A cysteine in a loop, just past the end of a helix, marks this site on the flavin reductase-like protein from Cutibacterium.

Target sequence: MSHDVRASGGPPVGGELPIDAQPSLGHAQQLKAQLATAFRHHPAGAAIITVNGANGPEGLTASSLISVAVEPAIIVFSAGRTTSTSRQLTRGGRVIVHMLNADAEELANVFACPGADHYAGVRWQMSSEGAPELDVSGPHLHGWVRDVMDAGPSAVWAVQIDRIDLGDRDSDALVYLERRWRHLRR

The starting minibinder, 67 residues long: GEKKVIFKVKDRKEFSKFVSEFMEMEEYENLEVNKENYGKTEDGYLLEVSGEEISEEMLKLIEKYKI

Here is the predicted structure of the unmutated complex.
């Protein structure tokens, strides 16, 4: 429905907004701290995502793994976008998502830090699809990067899964809570 | 500006322990640990911790693990 009271009065776009109507830097700092605090109370699982990079196998640890669809099977995770591993996670590329049990806590810490040579002294093999598969318990979700969504300093990767090795389910779960790894008995 | 501390840690096991303790600190969200340029050496892991401020608590943690 059109307005027949279109006022003469809408001011021109682009007038001088008061500078003090903008959020202060203190508000941004407070929001950052509050968000971090809120998520410390939110328990999360852990996964290592692996990819074969230009200079060898790479990977990262994520605690943001979410199942979003079953058919087709689609999962998502988020991570910072500027690391070497993140740059290798491109549309169409093969990846493996390793859902971690408690016995992989050491590897979760290793893959959580950017840097070379996550794989020294680690048992692994290249999968038939061309992604590095770690010798860790728990489900291994094999797939490919379907899409990448911009999220500011981070990105969100959508991975379509086409093969699953469920693995051993007897180990304790690995949970991240209150900035610590916790072992949750099954 | 930016502050940096460079140190070595004995092996992968000690590195993992360092990371676990670092993750518990409030500085974890504001500091970076980088081993891409420093990685494994013949006698340990060379690490860099960097950020705008490095606290006395962080320096104590580094001292606990450095070799």
């Amino acid at each position: 429905m059109s307005h027949d009271v279109r006022a003469s009065g809408g001011p021109p776009v682009g007038g001088e907004l008061p500078i003090d109507a903008q959020p202060s830097l203190g508000h941004a700092q407070q929001l950052k701290a509050q968000l971090a605090t809120a998520f410390r109370h939110h328990p999360a699982g852990a996964a290592i995502i692996t990819v074969n990079g230009a200079n060898g196998p790479e990977g990262l640890t994520a605690s943001s793994l979410i199942s979003v669809a079953v058919e087709p099977a689609i999962i998502v995770f988020s991570a910072g976008r500027t690391t070497s591993t993140s740059r290798q996670l491109t549309r169409g590329g093969r990846v493996i998502v390793h859902m971690l049990n408690a016995d992989a806590e050491e590897l979760a810490n290793v893959f959580a830090c950017p840097g070379a040579d996550h794989y020294a002294g680690v048992r692994w093999q290249m999968s038939s699809e061309g992604a590095p598969e770690l010798d860790v318990s728990g489900p291994h979700l094999h797939g490919w990067v379907r899409d990448v969504m911009d999220a500011g300093p981070s990105a969100v990767w959508a991975v379509q899964i086409d093969r699953i090795d469920l693995g051993d389910r007897d180990s304790d779960a690995l949970v991240y809570l209150e900035r610590r790894w916790r072992h949750l008995r099954r | 500006g930016e502050k940096k501390v460079i140190f070595k840690v004995k092996d992968r096991k000690e590195f993992s322990k360092f990371v676990s303790e670092f993750m518990e600190m409030e500085e974890y969200e504001n500091l970076e640990v980088n081993k891409e340029n420093y990685g494994k050496t013949e006698d340990g892991y060379l690490l860099e911790v960097s950020g705008e401020e490095i606290s006395e608590e962080m320096l104590k943690l580094i001292e606990k693990y450095k070799i």

The structures and binding changes described here are plausible, but all are computed rather than measured.

The cysteine, target C113, meets binder F15, V19 and V33. The binder's first helix stretches from target V110 to W181, its second helix offers E29 to target R40, and its second strand runs beside target P114. All swaps are in the binder.

## Variant 1: positions 15, 29 and 34

With F15M+E29Y+N34M, computed binding goes down from the start. No reliable pose emerges. Binder F15 had rested against target V110 and C113, and tyrosine cannot keep binder E29's salt bridge to target R40, so either swap could contribute.

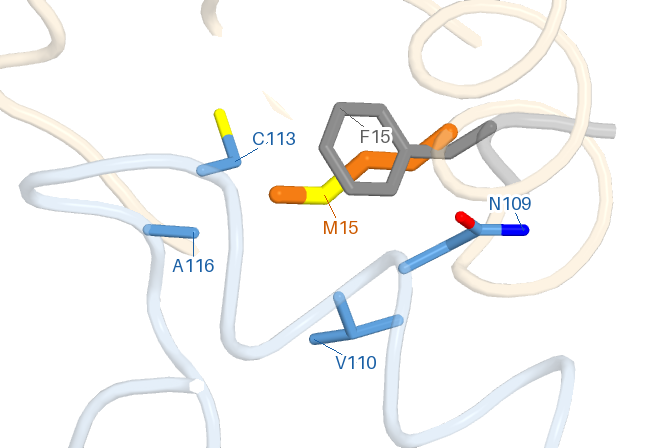
F15M near target V110 and C113, with the old side chain gray, the new one orange and target residues blue. Dashes in these pictures mark polar contacts in a single prediction; only those that persist from model to model count as bonds in the text.

## Variant 2: positions 13, 19 and 26

K13E+V19I+E26P sends computed binding down. Binder V19 had fitted against target N109 and C113, while the other two positions only grazed the target. Isoleucine may crowd that spot, but the pose is too uncertain to tell.

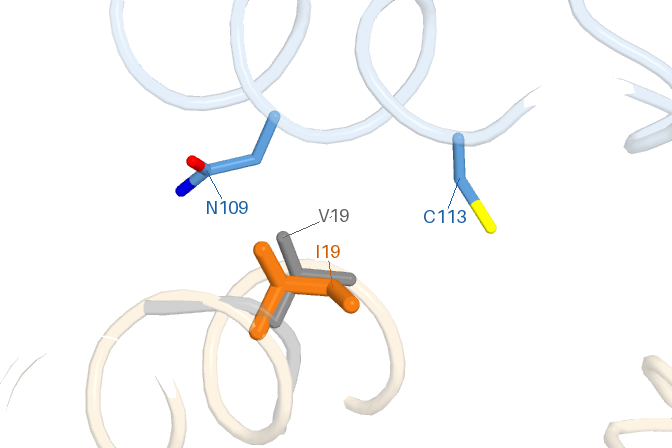
V19I beside target N109 and C113.

## Variant 3: positions 19, 23 and 25

For V19H+M23F+M25D, computed binding falls, and the binder cannot be placed with confidence. Rigid rings may fit poorly where binder V19 met target C113 and the flexible binder M23 lay against target Y176 and W181.

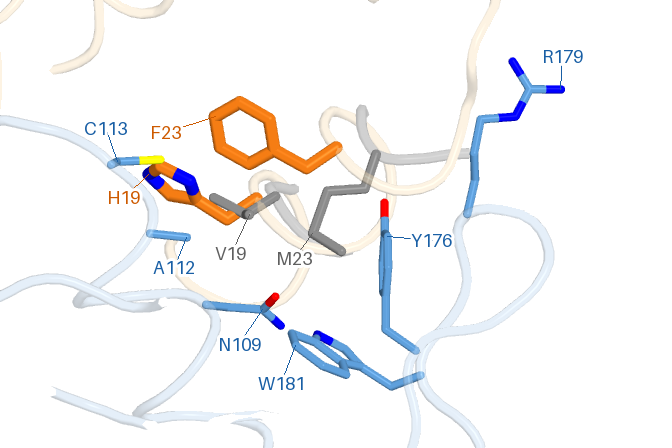
M23F and V19H laid onto the earlier pose, near target C113, Y176 and W181.

## Variant 4: position 29

E29Q alone lowers computed binding. Glutamine has glutamate's length without its charge, which suggests that the salt bridge to target R40 matters, although there is no dependable pose to confirm it.

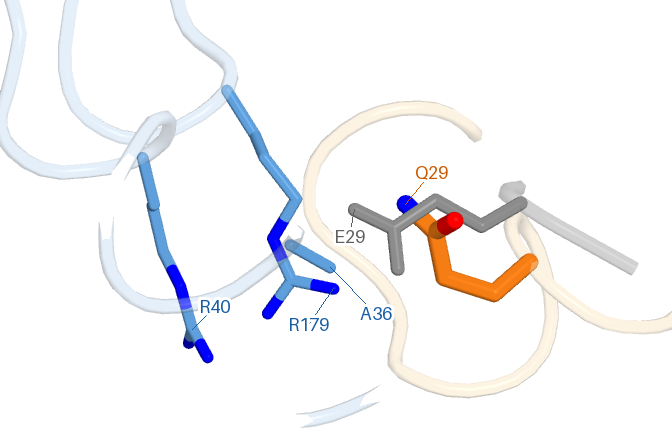
E29Q near target A36, R40 and R179.

## Variant 5: positions 15, 37 and 52

With F15L+N37S+E52D, computed binding goes up, and this becomes the running best. Binder position 37, previously without a steady contact, now forms a backbone-to-backbone hydrogen bond with target P114 and leans on A116. Binder L15 only brushes target V110, binder D52 makes no lasting contact, and binder E29 adds a salt bridge to target R179. Closer pairing of strand and loop may explain the gain, but no swap is isolated.

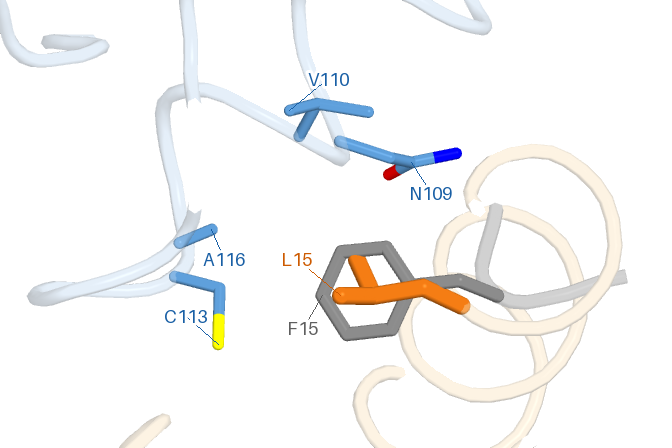
F15L near target V110, C113 and A116.

## Variant 6: position 31

L31G raises computed binding sharply and is carried forward. Neither residue at this loop position steadily touches the target, so the effect is probably indirect, perhaps through glycine's backbone freedom. Binder S16 gains a hydrogen bond to the target E106 backbone, binder V19 settles against target C113, and binder M23 shifts its packing from target Y176 to W181. Binder R12 and S20 each give up a hydrogen bond.

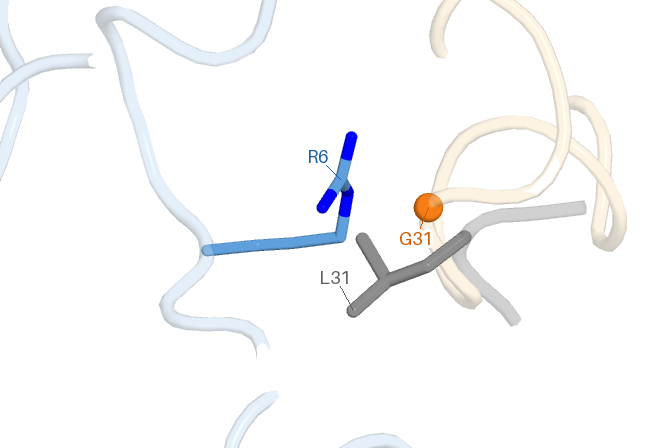
L31G shown with target R6.

## Variant 7: positions 29, 40 and 41

Under E29D+K40A+T41S, computed binding drops steeply. Binder E29 had lain against target A36 and paired with R40 and R179; the shorter aspartate pairs with target R6 and R40 instead. Binder M23 also leaves target W181, and binder E32 loses its salt bridge to target K32. The two strand positions hardly meet the target, making lost reach at 29 the likeliest cause.

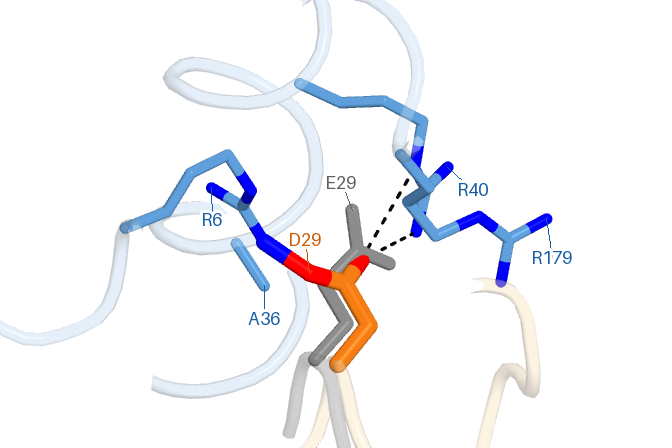
E29D among target R6, A36, R40 and R179.

## Variant 8: positions 30 and 38

N30L+Y38L takes computed binding up, and both swaps join the running best. In the second helix, binder L30 skims target K32 and A36, as asparagine did, and now A33 too. Binder position 38 remains off the interface, while binder Y45 gains a hydrogen bond to target D117. Leucine may suit the alanine patch, though such light contact explains little.

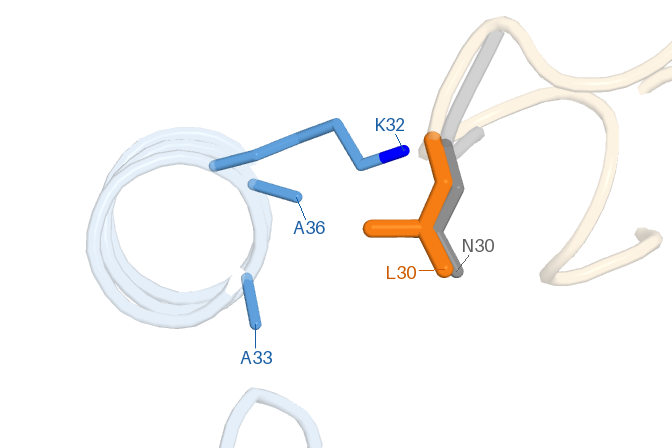
N30L beside target K32, A33 and A36.

## Variant 9: positions 12 and 23

With R12E+M23A, computed binding goes far down. Binder R12 had hydrogen-bonded to the backbone of target D117 and H118 and lain along V110, A120 and G121. Glutamate keeps only the V110 contact and brings negative charge to an acidic region. Binder A23 retains the backbone bond to target Y176 but misses W181. Either loss could be responsible.

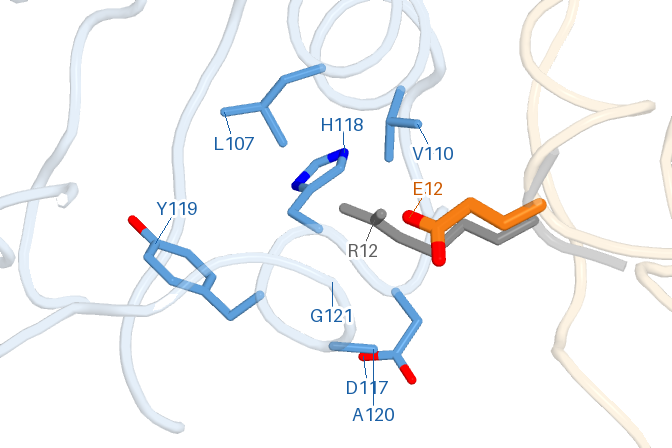
R12E near target V110, D117, H118 and A120.

## Variant 10: positions 26, 28 and 45

E26W+Y28L+Y45K brings a large fall in computed binding, with no trustworthy pose. Binder Y45 had both touched and hydrogen-bonded target D117, whereas binder E26 and Y28 were peripheral. Replacing two tyrosines might also unsettle the binder's fold.

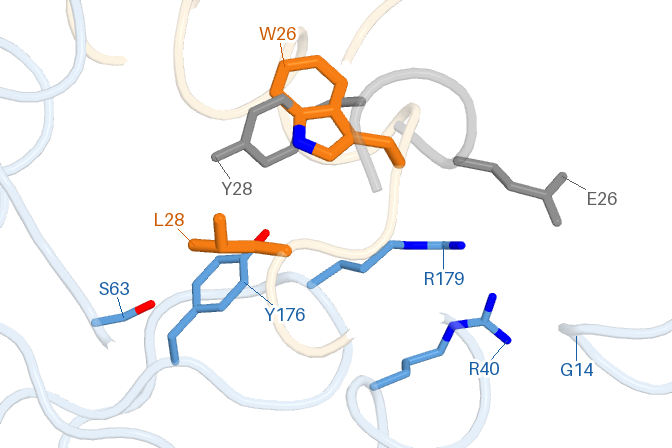
Y28L and E26W laid onto the earlier pose, near target R40, Y176 and R179.

## Variant 11: positions 20 and 30

After S20T+L30F, computed binding goes down. Both residues gain contact: binder T20 hydrogen-bonds to target N109, and binder F30 presses on target A33 and A36. However, binder V19 leaves target C113 and binder Y45 loses its bond to target D117, so the added bulk may displace more useful contacts.

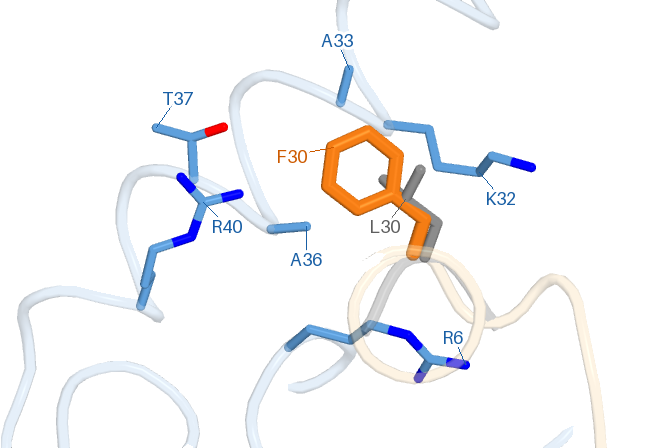
L30F near target K32, A33 and A36.

## Variant 12: positions 23, 28 and 29

M23R+Y28F+E29D drives computed binding sharply down. Binder R23 lies against target Y176 instead of W181, bringing positive charge to an arginine-rich area. Binder D29 keeps both salt bridges but no longer nestles against target A36 and R40, and binder F28 stays marginal. The bond from binder Y45 to target D117 also disappears. Lost packing is a plausible cause.

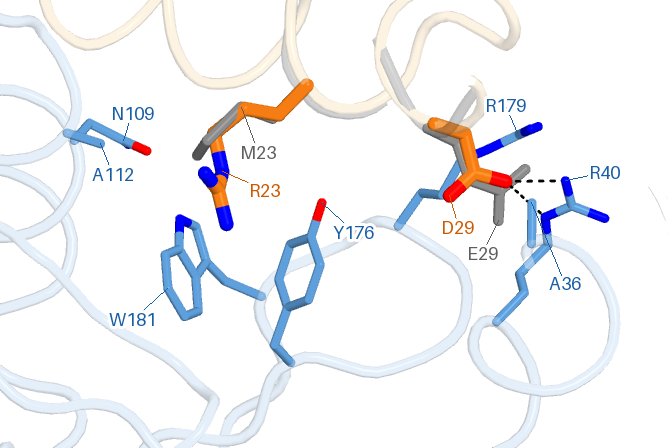
M23R and E29D with target R40, Y176, R179 and W181.

## Variant 13: positions 26 and 37

E26D+S37I leaves computed binding about level, and neither swap is kept. Binder D26 forms a salt bridge with target R179. Binder I37 keeps the backbone bond to target P114, adds one to A116 and touches C113. Meanwhile, binder R12 trades its bonds to target D117 and H118 for a salt bridge with E106, so gains and losses may cancel.

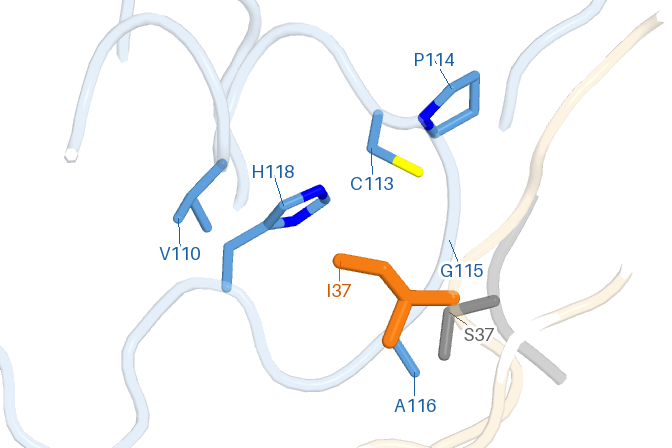
S37I along target C113, P114 and A116.

## Variant 14: positions 16 and 47

With S16Q+L47W, computed binding falls heavily, and the pose is unresolved. The small binder S16 had hydrogen-bonded to target N109 and the E106 backbone, while binder L47 just reached target C113. Either larger side chain may lack room.

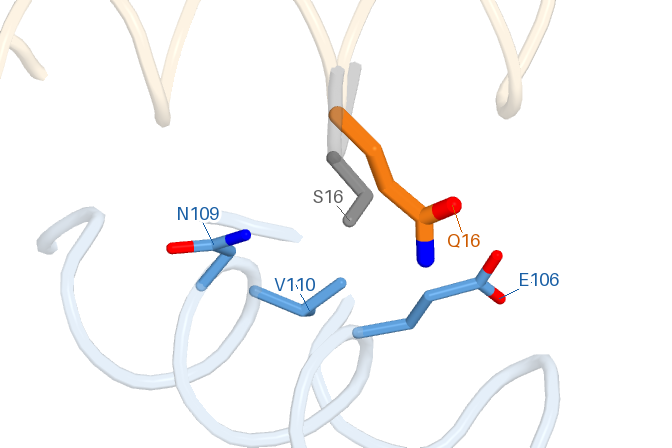
S16Q beside target E106, N109 and V110.

## Variant 15: positions 15, 30 and 35

L15F+L30P+K35P sends computed binding far down. The pose moves, and although binder F15 regains target C113, binder P35 loses lysine's hydrogen bond to the target A112 backbone. Binder R12 lets go of target D117 and H118 in favor of nearby partners. Binder P30 makes no steady contact and may distort its helix.

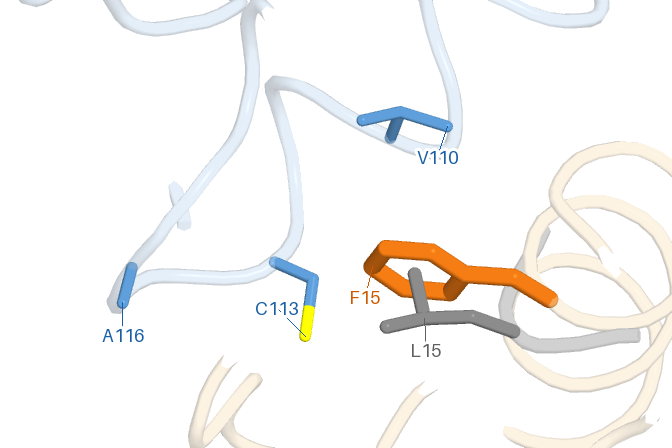
L15F near target V110, C113 and A116.

## The resulting design

The overall best is variant 8, carrying F15L+N30L+L31G+N37S+Y38L+E52D. Its computed binding is far above the start, and its interface is confidently predicted.

Its sequence: GEKKVIFKVKDRKELSKFVSEFMEMEEYELGEVNKESLGKTEDGYLLEVSGDEISEEMLKLIEKYKI

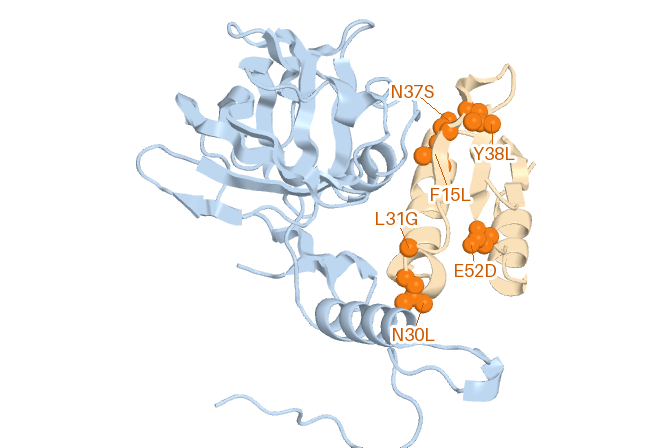
The final complex, with the target pale blue, the binder pale orange and side chains that differ from the start as orange spheres.

## What this target wants

Along the binder's first helix, the predictions favor arginine at 12 for the backbone of target D117 and H118, and a small hydrogen-bonding serine at 16 for target E106 and N109. They also favor moderate hydrophobic residues: leucine at 15 against target V110, valine at 19 against target C113, and methionine at 23 against target W181. These preferences all come from combined swaps.

Single swaps support glycine at binder position 31 and glutamate at 29, where both charge and length appear to suit target R40 and R179. Binder position 37 pairs with target P114 through its backbone, as either serine or isoleucine, and binder Y45 supplies a hydrogen bond to target D117.

The predictions disfavor designs that neutralize or shorten binder E29, reverse the charge at 12, replace M23, add bulk at 16 or 19, or put prolines at 30 and 35. A new contact is best weighed against those it displaces elsewhere.